# A nanobody against a metagenomic tail protein

The binder covered a stretch of β-strands and adjoining loops on a tail protein from metagenomes, whose sequence here may represent a single domain. On this surface, a cluster of acidic side chains lay beside a strand carrying leucine, alanine and arginine. Structures and outcomes alike were computed rather than measured, so every statement about binding is a prediction drawn from a modelled interface.

Target sequence: MPIQDAPDGTLWTQIVDVVVDIPVPGAPAHETAVTKLARLATSSTSYGTVVSWTVTAAKIGVLRFVEMESDNYSKTRFQLTITGIVQFTDIQIESSLTLEWPDVKLAAAAVVLLEAKSSDGTAINVDGDILGKEVG

Starting design, a 120-residue nanobody: DVQLVESGGGLVQPGGSLRLSCAASGDISNFYSMGWYRQAPGKQRELVATIKRFGGTDYADSVKGRFTISRDNAKNTVYLQMNSLRPEDTAVYYCNALVWVTRTDTEEYWGQGTLVTVSS

Numbering is sequential along each chain, without an antibody scheme. At the start, the binder's CDR2 loop faced target Glu67, Glu69, Asp127 and Asp129, CDR3 ran along target Leu37 to Arg39, and Tyr32 of CDR1 touched both regions. Each mutant was made from the best design so far and compared with it.

## CDR1, CDR2 and the acidic cluster

The first mutant combined p.Tyr32Leu and p.Arg53Ser, and computed binding went down sharply. Tyr32 had rested against target Leu37 and hydrogen-bonded to Asp129, whereas leucine only grazed the surface. Ser53 gained a hydrogen bond to target Arg39 but gave up arginine's salt bridge to Asp127 and its backbone bond to Glu69. Binder residues 54 and 56 lost their backbone bonds to Glu69 too, and new contacts elsewhere apparently could not compensate.

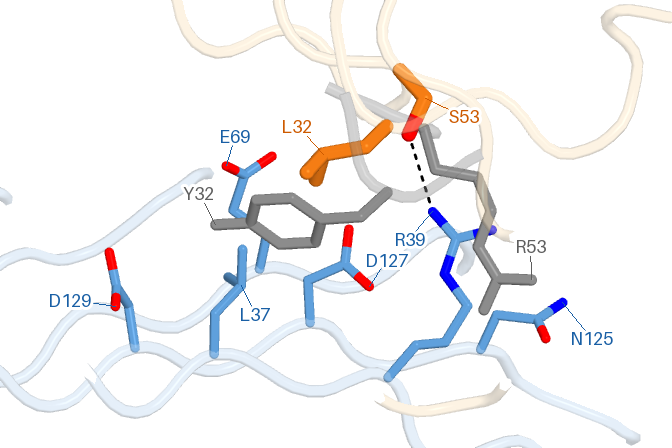
The p.Arg53Ser and p.Tyr32Leu replacements near target Leu37, Arg39, Asp127 and Asp129, with old side chains gray, new ones orange and target residues blue. Each close-up shows one of several predicted models, with close polar atoms joined by dashes; the description keeps to bonds found in a majority of the models.

With p.Tyr32Phe, p.Arg53Met and p.Phe54Tyr, predicted affinity was essentially unchanged, and the starting design stayed. Phe32 lay against target Leu37 and Asp129 without the hydrogen bond. Met53 kept the backbone bond to Glu69, losing both the attraction to Asp127 and the like-charge approach to Arg39, which may have offset each other. Tyr54 reproduced phenylalanine's contacts.

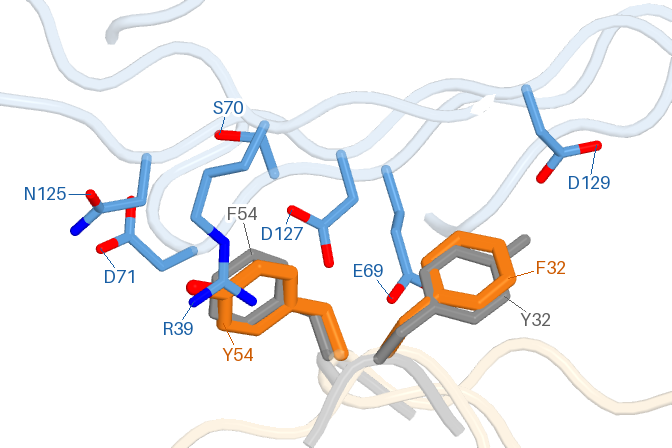
The p.Phe54Tyr and p.Tyr32Phe replacements beside target Glu69, Ser70, Asp71, Asp127 and Asp129.

A mutant carrying p.Lys52Asn, p.Gly55Lys and p.Thr104Ile was far less likely to bind, by the model. Lys52 had formed salt bridges with target Glu67 and Asp129, while the other two positions made only glancing contact. The mutant could not be placed reliably, but a short, neutral asparagine would be a poor substitute for lysine between carboxylates.

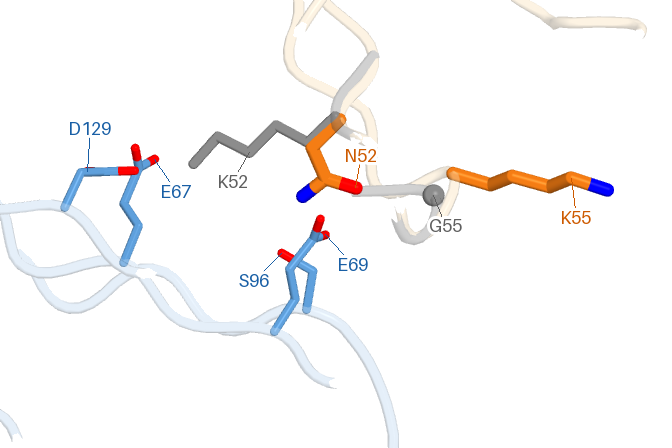
The p.Lys52Asn and p.Gly55Lys replacements, laid onto the earlier pose, with target Glu67, Glu69 and Asp129.

For p.Gly56His with p.Thr104Trp, the predicted effect was strongly negative. Gly56 had hydrogen-bonded through its backbone to target Glu69, and Thr104 had brushed Leu37 and Ala38. No dependable arrangement emerged. A side chain at 56 may have disturbed the close approach to Glu69, although the bulky tryptophan could also have contributed.

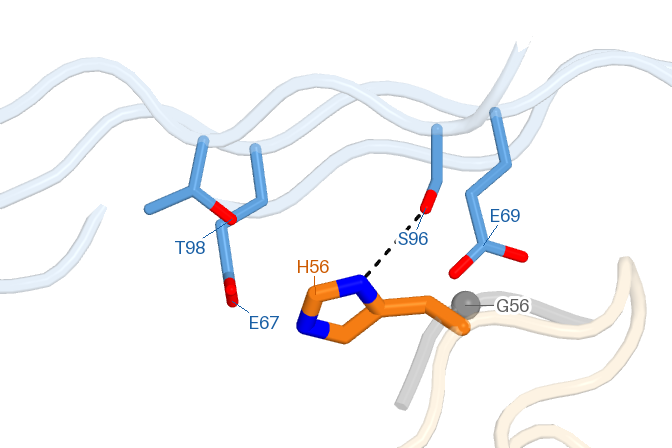
The p.Gly56His replacement near target Glu67, Glu69, Ser96 and Thr98.

## CDR3 and CDR2 on neighbouring strands

The pair p.Trp100Phe and p.Glu108Leu gave what was expected to be a weaker binder. Phe100 covered target Leu37, Ala38 and Arg39 as tryptophan had, and position 108 made no steady contact before or after. A few contacts even appeared elsewhere, so the interface did not explain the decline.

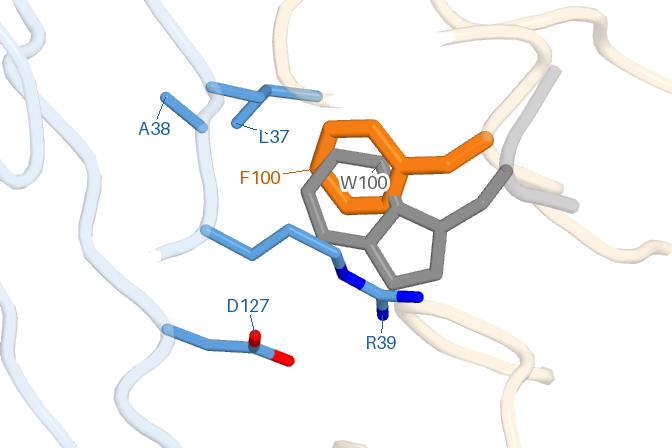
The p.Trp100Phe replacement against target Leu37, Ala38 and Arg39.

Predicted affinity was also lower with p.Phe54Tyr, p.Trp100Leu and p.Thr106Val. Tyr54 stayed against target Glu69, Ser70 and Asp71 but left Asn125 and Asp127, and binder Arg53 lost its salt bridge to Asp127. Leu100 kept tryptophan's partners, while Val106 drew back from Leu37. Despite added contacts from CDR1, the looser hold around Asp127 was a plausible cost.

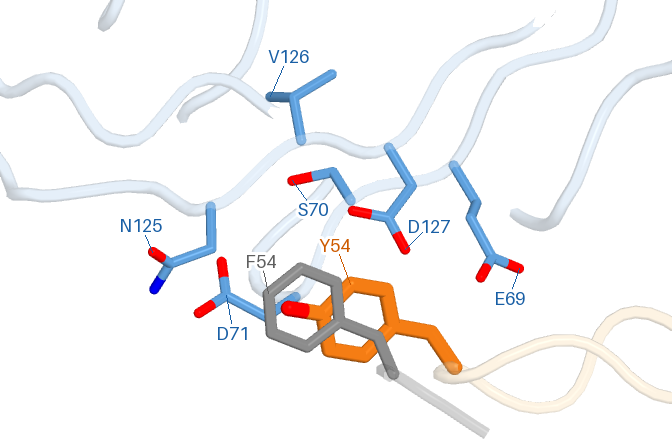
The p.Phe54Tyr replacement among target Glu69, Ser70, Asp71, Asn125 and Asp127.

After p.Phe54His, p.Gly56Ala and p.Thr102Val, computed binding fell steeply. Phe54 had spread across target Glu69 to Asp71, Asn125 and Asp127, while Thr102 had scarcely reached Arg39. The mutant had no trustworthy placement. The smaller, polar histidine may have filled the site poorly, or even a methyl group at 56 may have hindered the backbone bond to Glu69.

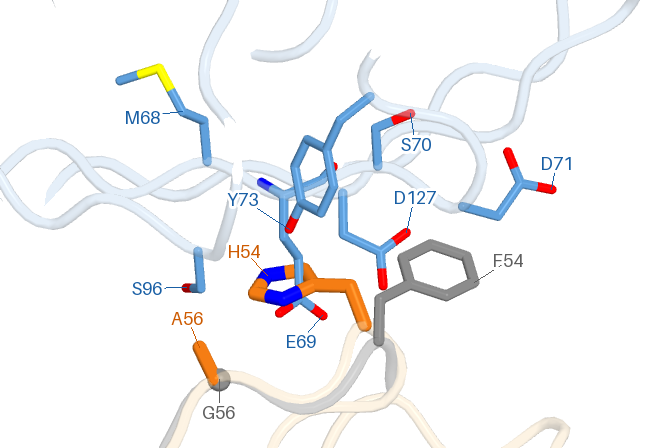
The p.Phe54His and p.Gly56Ala replacements, laid onto the earlier pose, near target Glu69, Ser70, Asp71 and Asp127.

## Around target Asp127, Asp129 and Arg39

Combining p.Tyr32Asn with p.Phe54Tyr made the design much less likely to bind, by the model. Asn32 only skimmed target Leu37, Asp127 and Asp129, the binder shifted, and its Gly56 lost the bond to Glu69. Tyr54 retained phenylalanine's contacts and had appeared earlier in a neutral mutant, so suspicion fell mainly on losing the ring at 32.

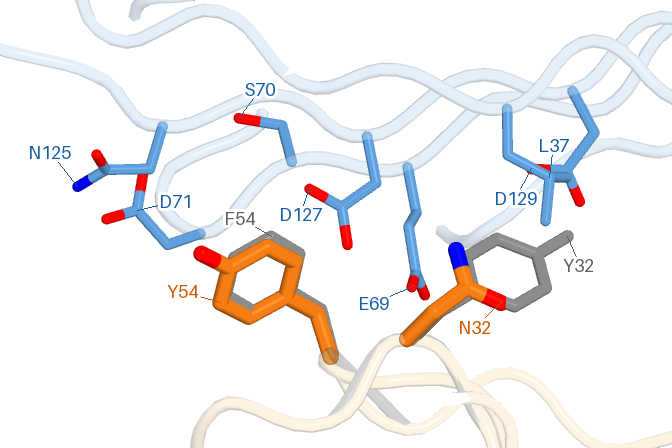
The p.Phe54Tyr and p.Tyr32Asn replacements with target Leu37, Glu69, Asp127 and Asp129, the old binder laid onto the new pose.

The predicted effect of p.Arg53Trp with p.Trp100Glu was heavily negative. Arg53 had paired with target Asp127, and Trp100 had covered Leu37 to Arg39. The model found no convincing complex. A rigid indole may have been too bulky at 53, and a carboxylate would poorly suit the nonpolar leucine and alanine facing position 100.

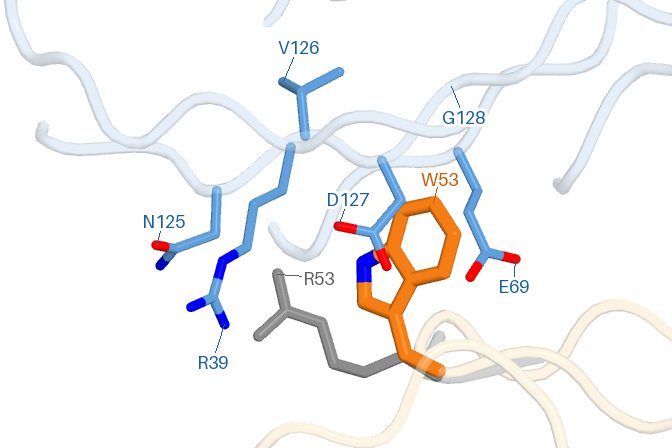
The p.Arg53Trp replacement, laid onto the earlier pose, near target Arg39, Glu69 and Asp127.

With p.Tyr32Glu and p.Gly55Asp, predicted affinity was far lower. Tyr32 had hydrogen-bonded to target Asp129, and Gly55 had sat at the edge of Glu69. The mutant's position was unresolved, but each replacement would bring negative charge toward a target carboxylate, making repulsion a reasonable inference.

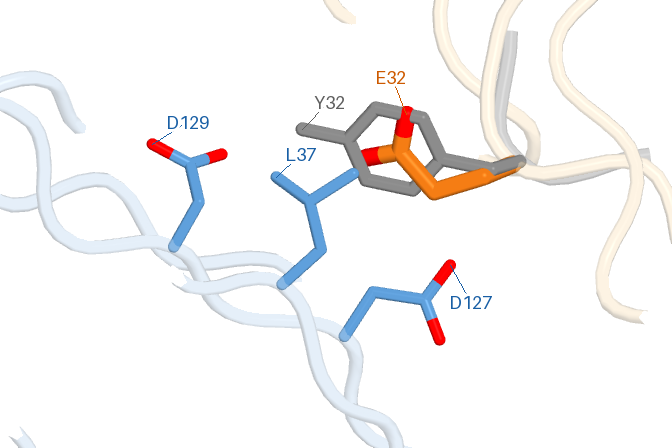
The p.Tyr32Glu replacement, laid onto the earlier pose, with target Leu37, Asp127 and Asp129.

With p.Tyr32His and p.Arg103Gln, computed binding went up, and this mutant became the best design so far. His32 preserved the contact with target Leu37 and the hydrogen bond to Asp129, and also lay against that aspartate. Gln103 kept the main-chain pairing with Arg39, though arginine's additional bond to that residue's backbone disappeared. A compact polar ring at 32 or less positive charge beside Arg39 may have helped, but the two were not tested separately.

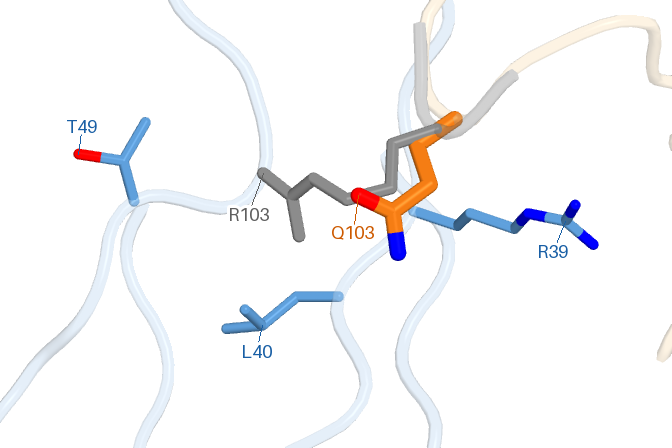
The p.Arg103Gln replacement beside target Arg39, Leu40 and Thr49.

## The CDR2 turn and the CDR3 tip

On the His32 and Gln103 background, p.Arg53Pro, p.Phe54Tyr and p.Thr104Phe produced what was expected to be a weaker binder. Proline, lacking both charge and a backbone NH, lost the salt bridge to target Asp127 and the bond to Glu69. Tyr54 left Asp127 while gaining bonds to Arg39 and Tyr73. Phe104 settled against Ala38, but binder Gln103 no longer nestled against Arg39. The gains apparently did not cover the losses.

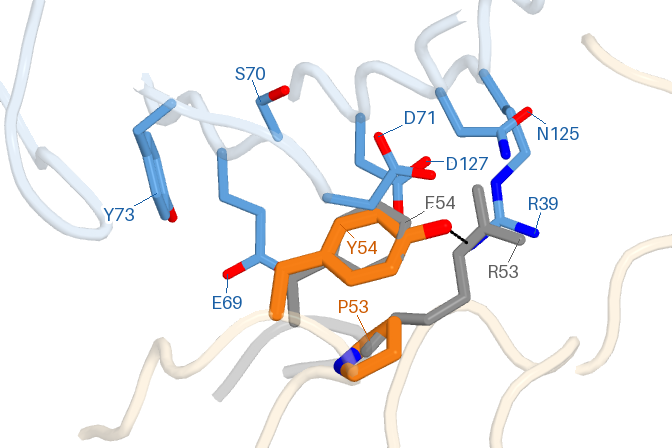
The p.Phe54Tyr and p.Arg53Pro replacements among target Arg39, Glu69, Tyr73 and Asp127.

For p.Lys52Pro with p.Thr104Asn, computed binding dropped a long way. In the best design so far, Lys52 bridged to target Glu67 and lay along Glu69, while Thr104 remained peripheral. No reliable complex was obtained. As with asparagine at 52, losing the positive charge was a likely cause, and proline may also have strained the loop.

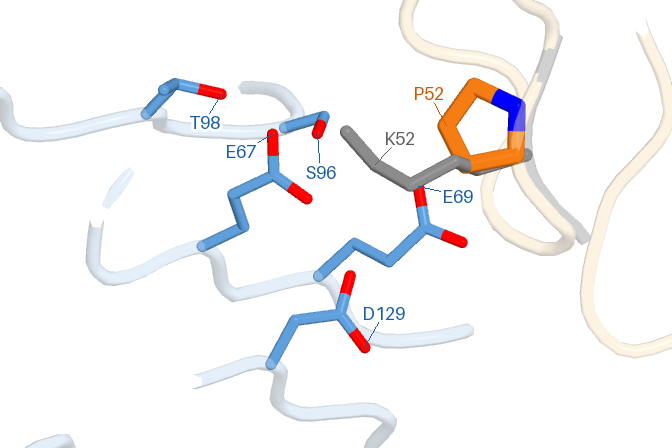
The p.Lys52Pro replacement, laid onto the earlier pose, with target Glu67, Glu69 and Asp129.

The mutant with p.Asn30Gly, p.Phe54Trp and p.Gln103Leu was expected to be a much weaker binder. Asn30 had made only passing contact with target Arg39, Gln103 had paired with its backbone, and Phe54 had lain between Glu69 and Asp127. Tryptophan may have overfilled that space, but without a credible placement the three effects could not be distinguished.

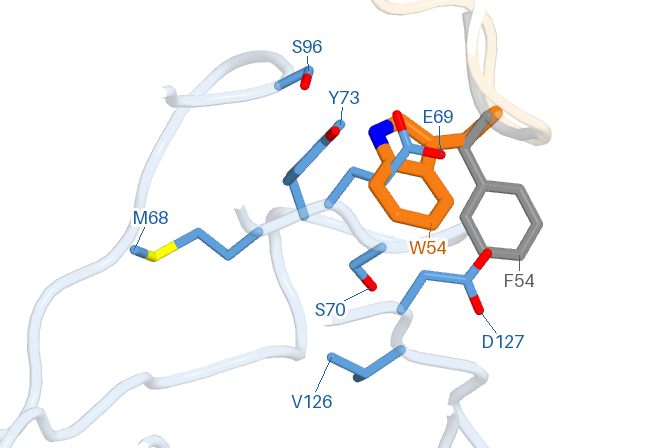
The p.Phe54Trp replacement, laid onto the earlier pose, near target Glu69, Ser70, Tyr73 and Asp127.

Introducing p.Thr102Phe and p.Asp105Gly had a large negative predicted effect. The original residues had hardly touched target Arg39 and Leu37, respectively, and the mutant could not be positioned with confidence. Direct contacts offered no explanation, though the shape of CDR3 might have changed.

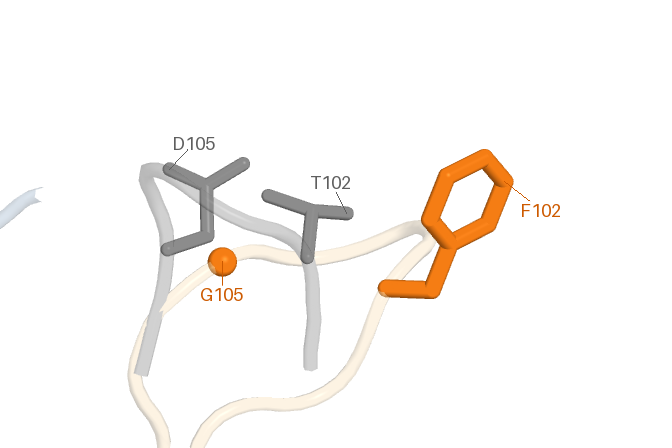
The p.Thr102Phe and p.Asp105Gly replacements, laid onto the earlier pose, with no target residue close enough to be drawn.

With p.Trp100Phe, p.Thr104Asp and p.Asp105Glu, predicted affinity was higher, and all three were kept. Phe100 stayed against target Ala38 and Arg39 but released Leu37, positions 104 and 105 still only brushed the target, and binder Gln103 lost some contact with Arg39. These contacts did not explain the gain. Extra negative charge may have complemented Arg39 at a distance, and since Phe100 had also appeared in an unfavorable mutant, it could not be credited alone.

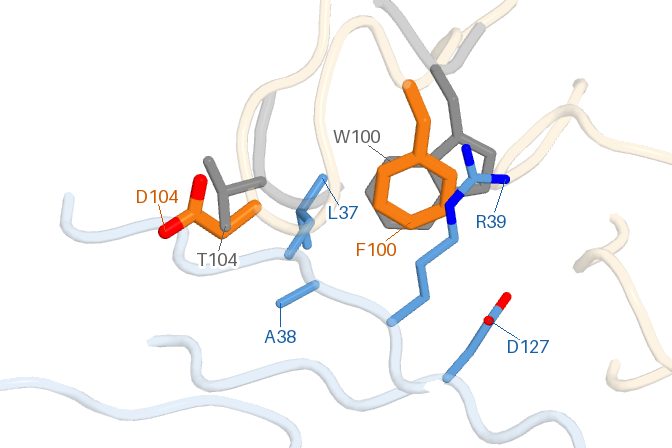
The p.Trp100Phe and p.Thr104Asp replacements near target Leu37, Ala38 and Arg39.

## What the surface asks of a binder

That last mutant was the best overall, with a confidently modelled interface and better predicted binding than the start. It carried p.Tyr32His, p.Trp100Phe, p.Arg103Gln, p.Thr104Asp and p.Asp105Glu.

Final design: DVQLVESGGGLVQPGGSLRLSCAASGDISNFHSMGWYRQAPGKQRELVATIKRFGGTDYADSVKGRFTISRDNAKNTVYLQMNSLRPEDTAVYYCNALVFVTQDETEEYWGQGTLVTVSS

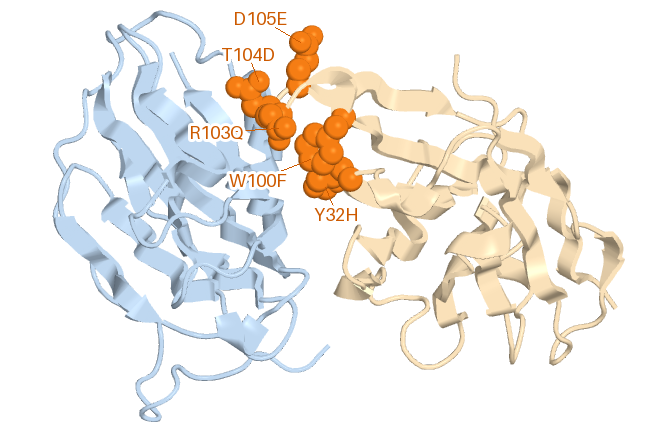
The whole final complex, with the target pale blue, the binder pale orange and side chains that differ from the start as orange spheres.

Since every mutant combined replacements, preferences at single positions remained inferences. At the acidic cluster, the predictions favored keeping the original CDR2: Lys52 to pair with target Glu67 and Asp129, Phe54 to lie between Glu69 and Asp127, and glycines at 55 and 56, whose backbones bonded to Glu69 in the final model. Position 53 suited a long, flexible side chain, either arginine bridging to Asp127 or, in one neutral mutant, methionine. Binder position 32 called for an aromatic ring spanning target Leu37 and Asp129, with histidine in the best design.

Along the target's Leu37 to Arg39 strand, the predictions favored an aromatic residue at binder position 100, Gln103 pairing main chain to main chain with Arg39, and Thr106 against Leu37, with acidic residues accommodated at 104 and 105. They argued against removing the charge at 52, losing the ring at 32, adding side chains to the CDR2 glycines, placing proline or tryptophan in that loop, and pointing carboxylates at the target's acidic cluster.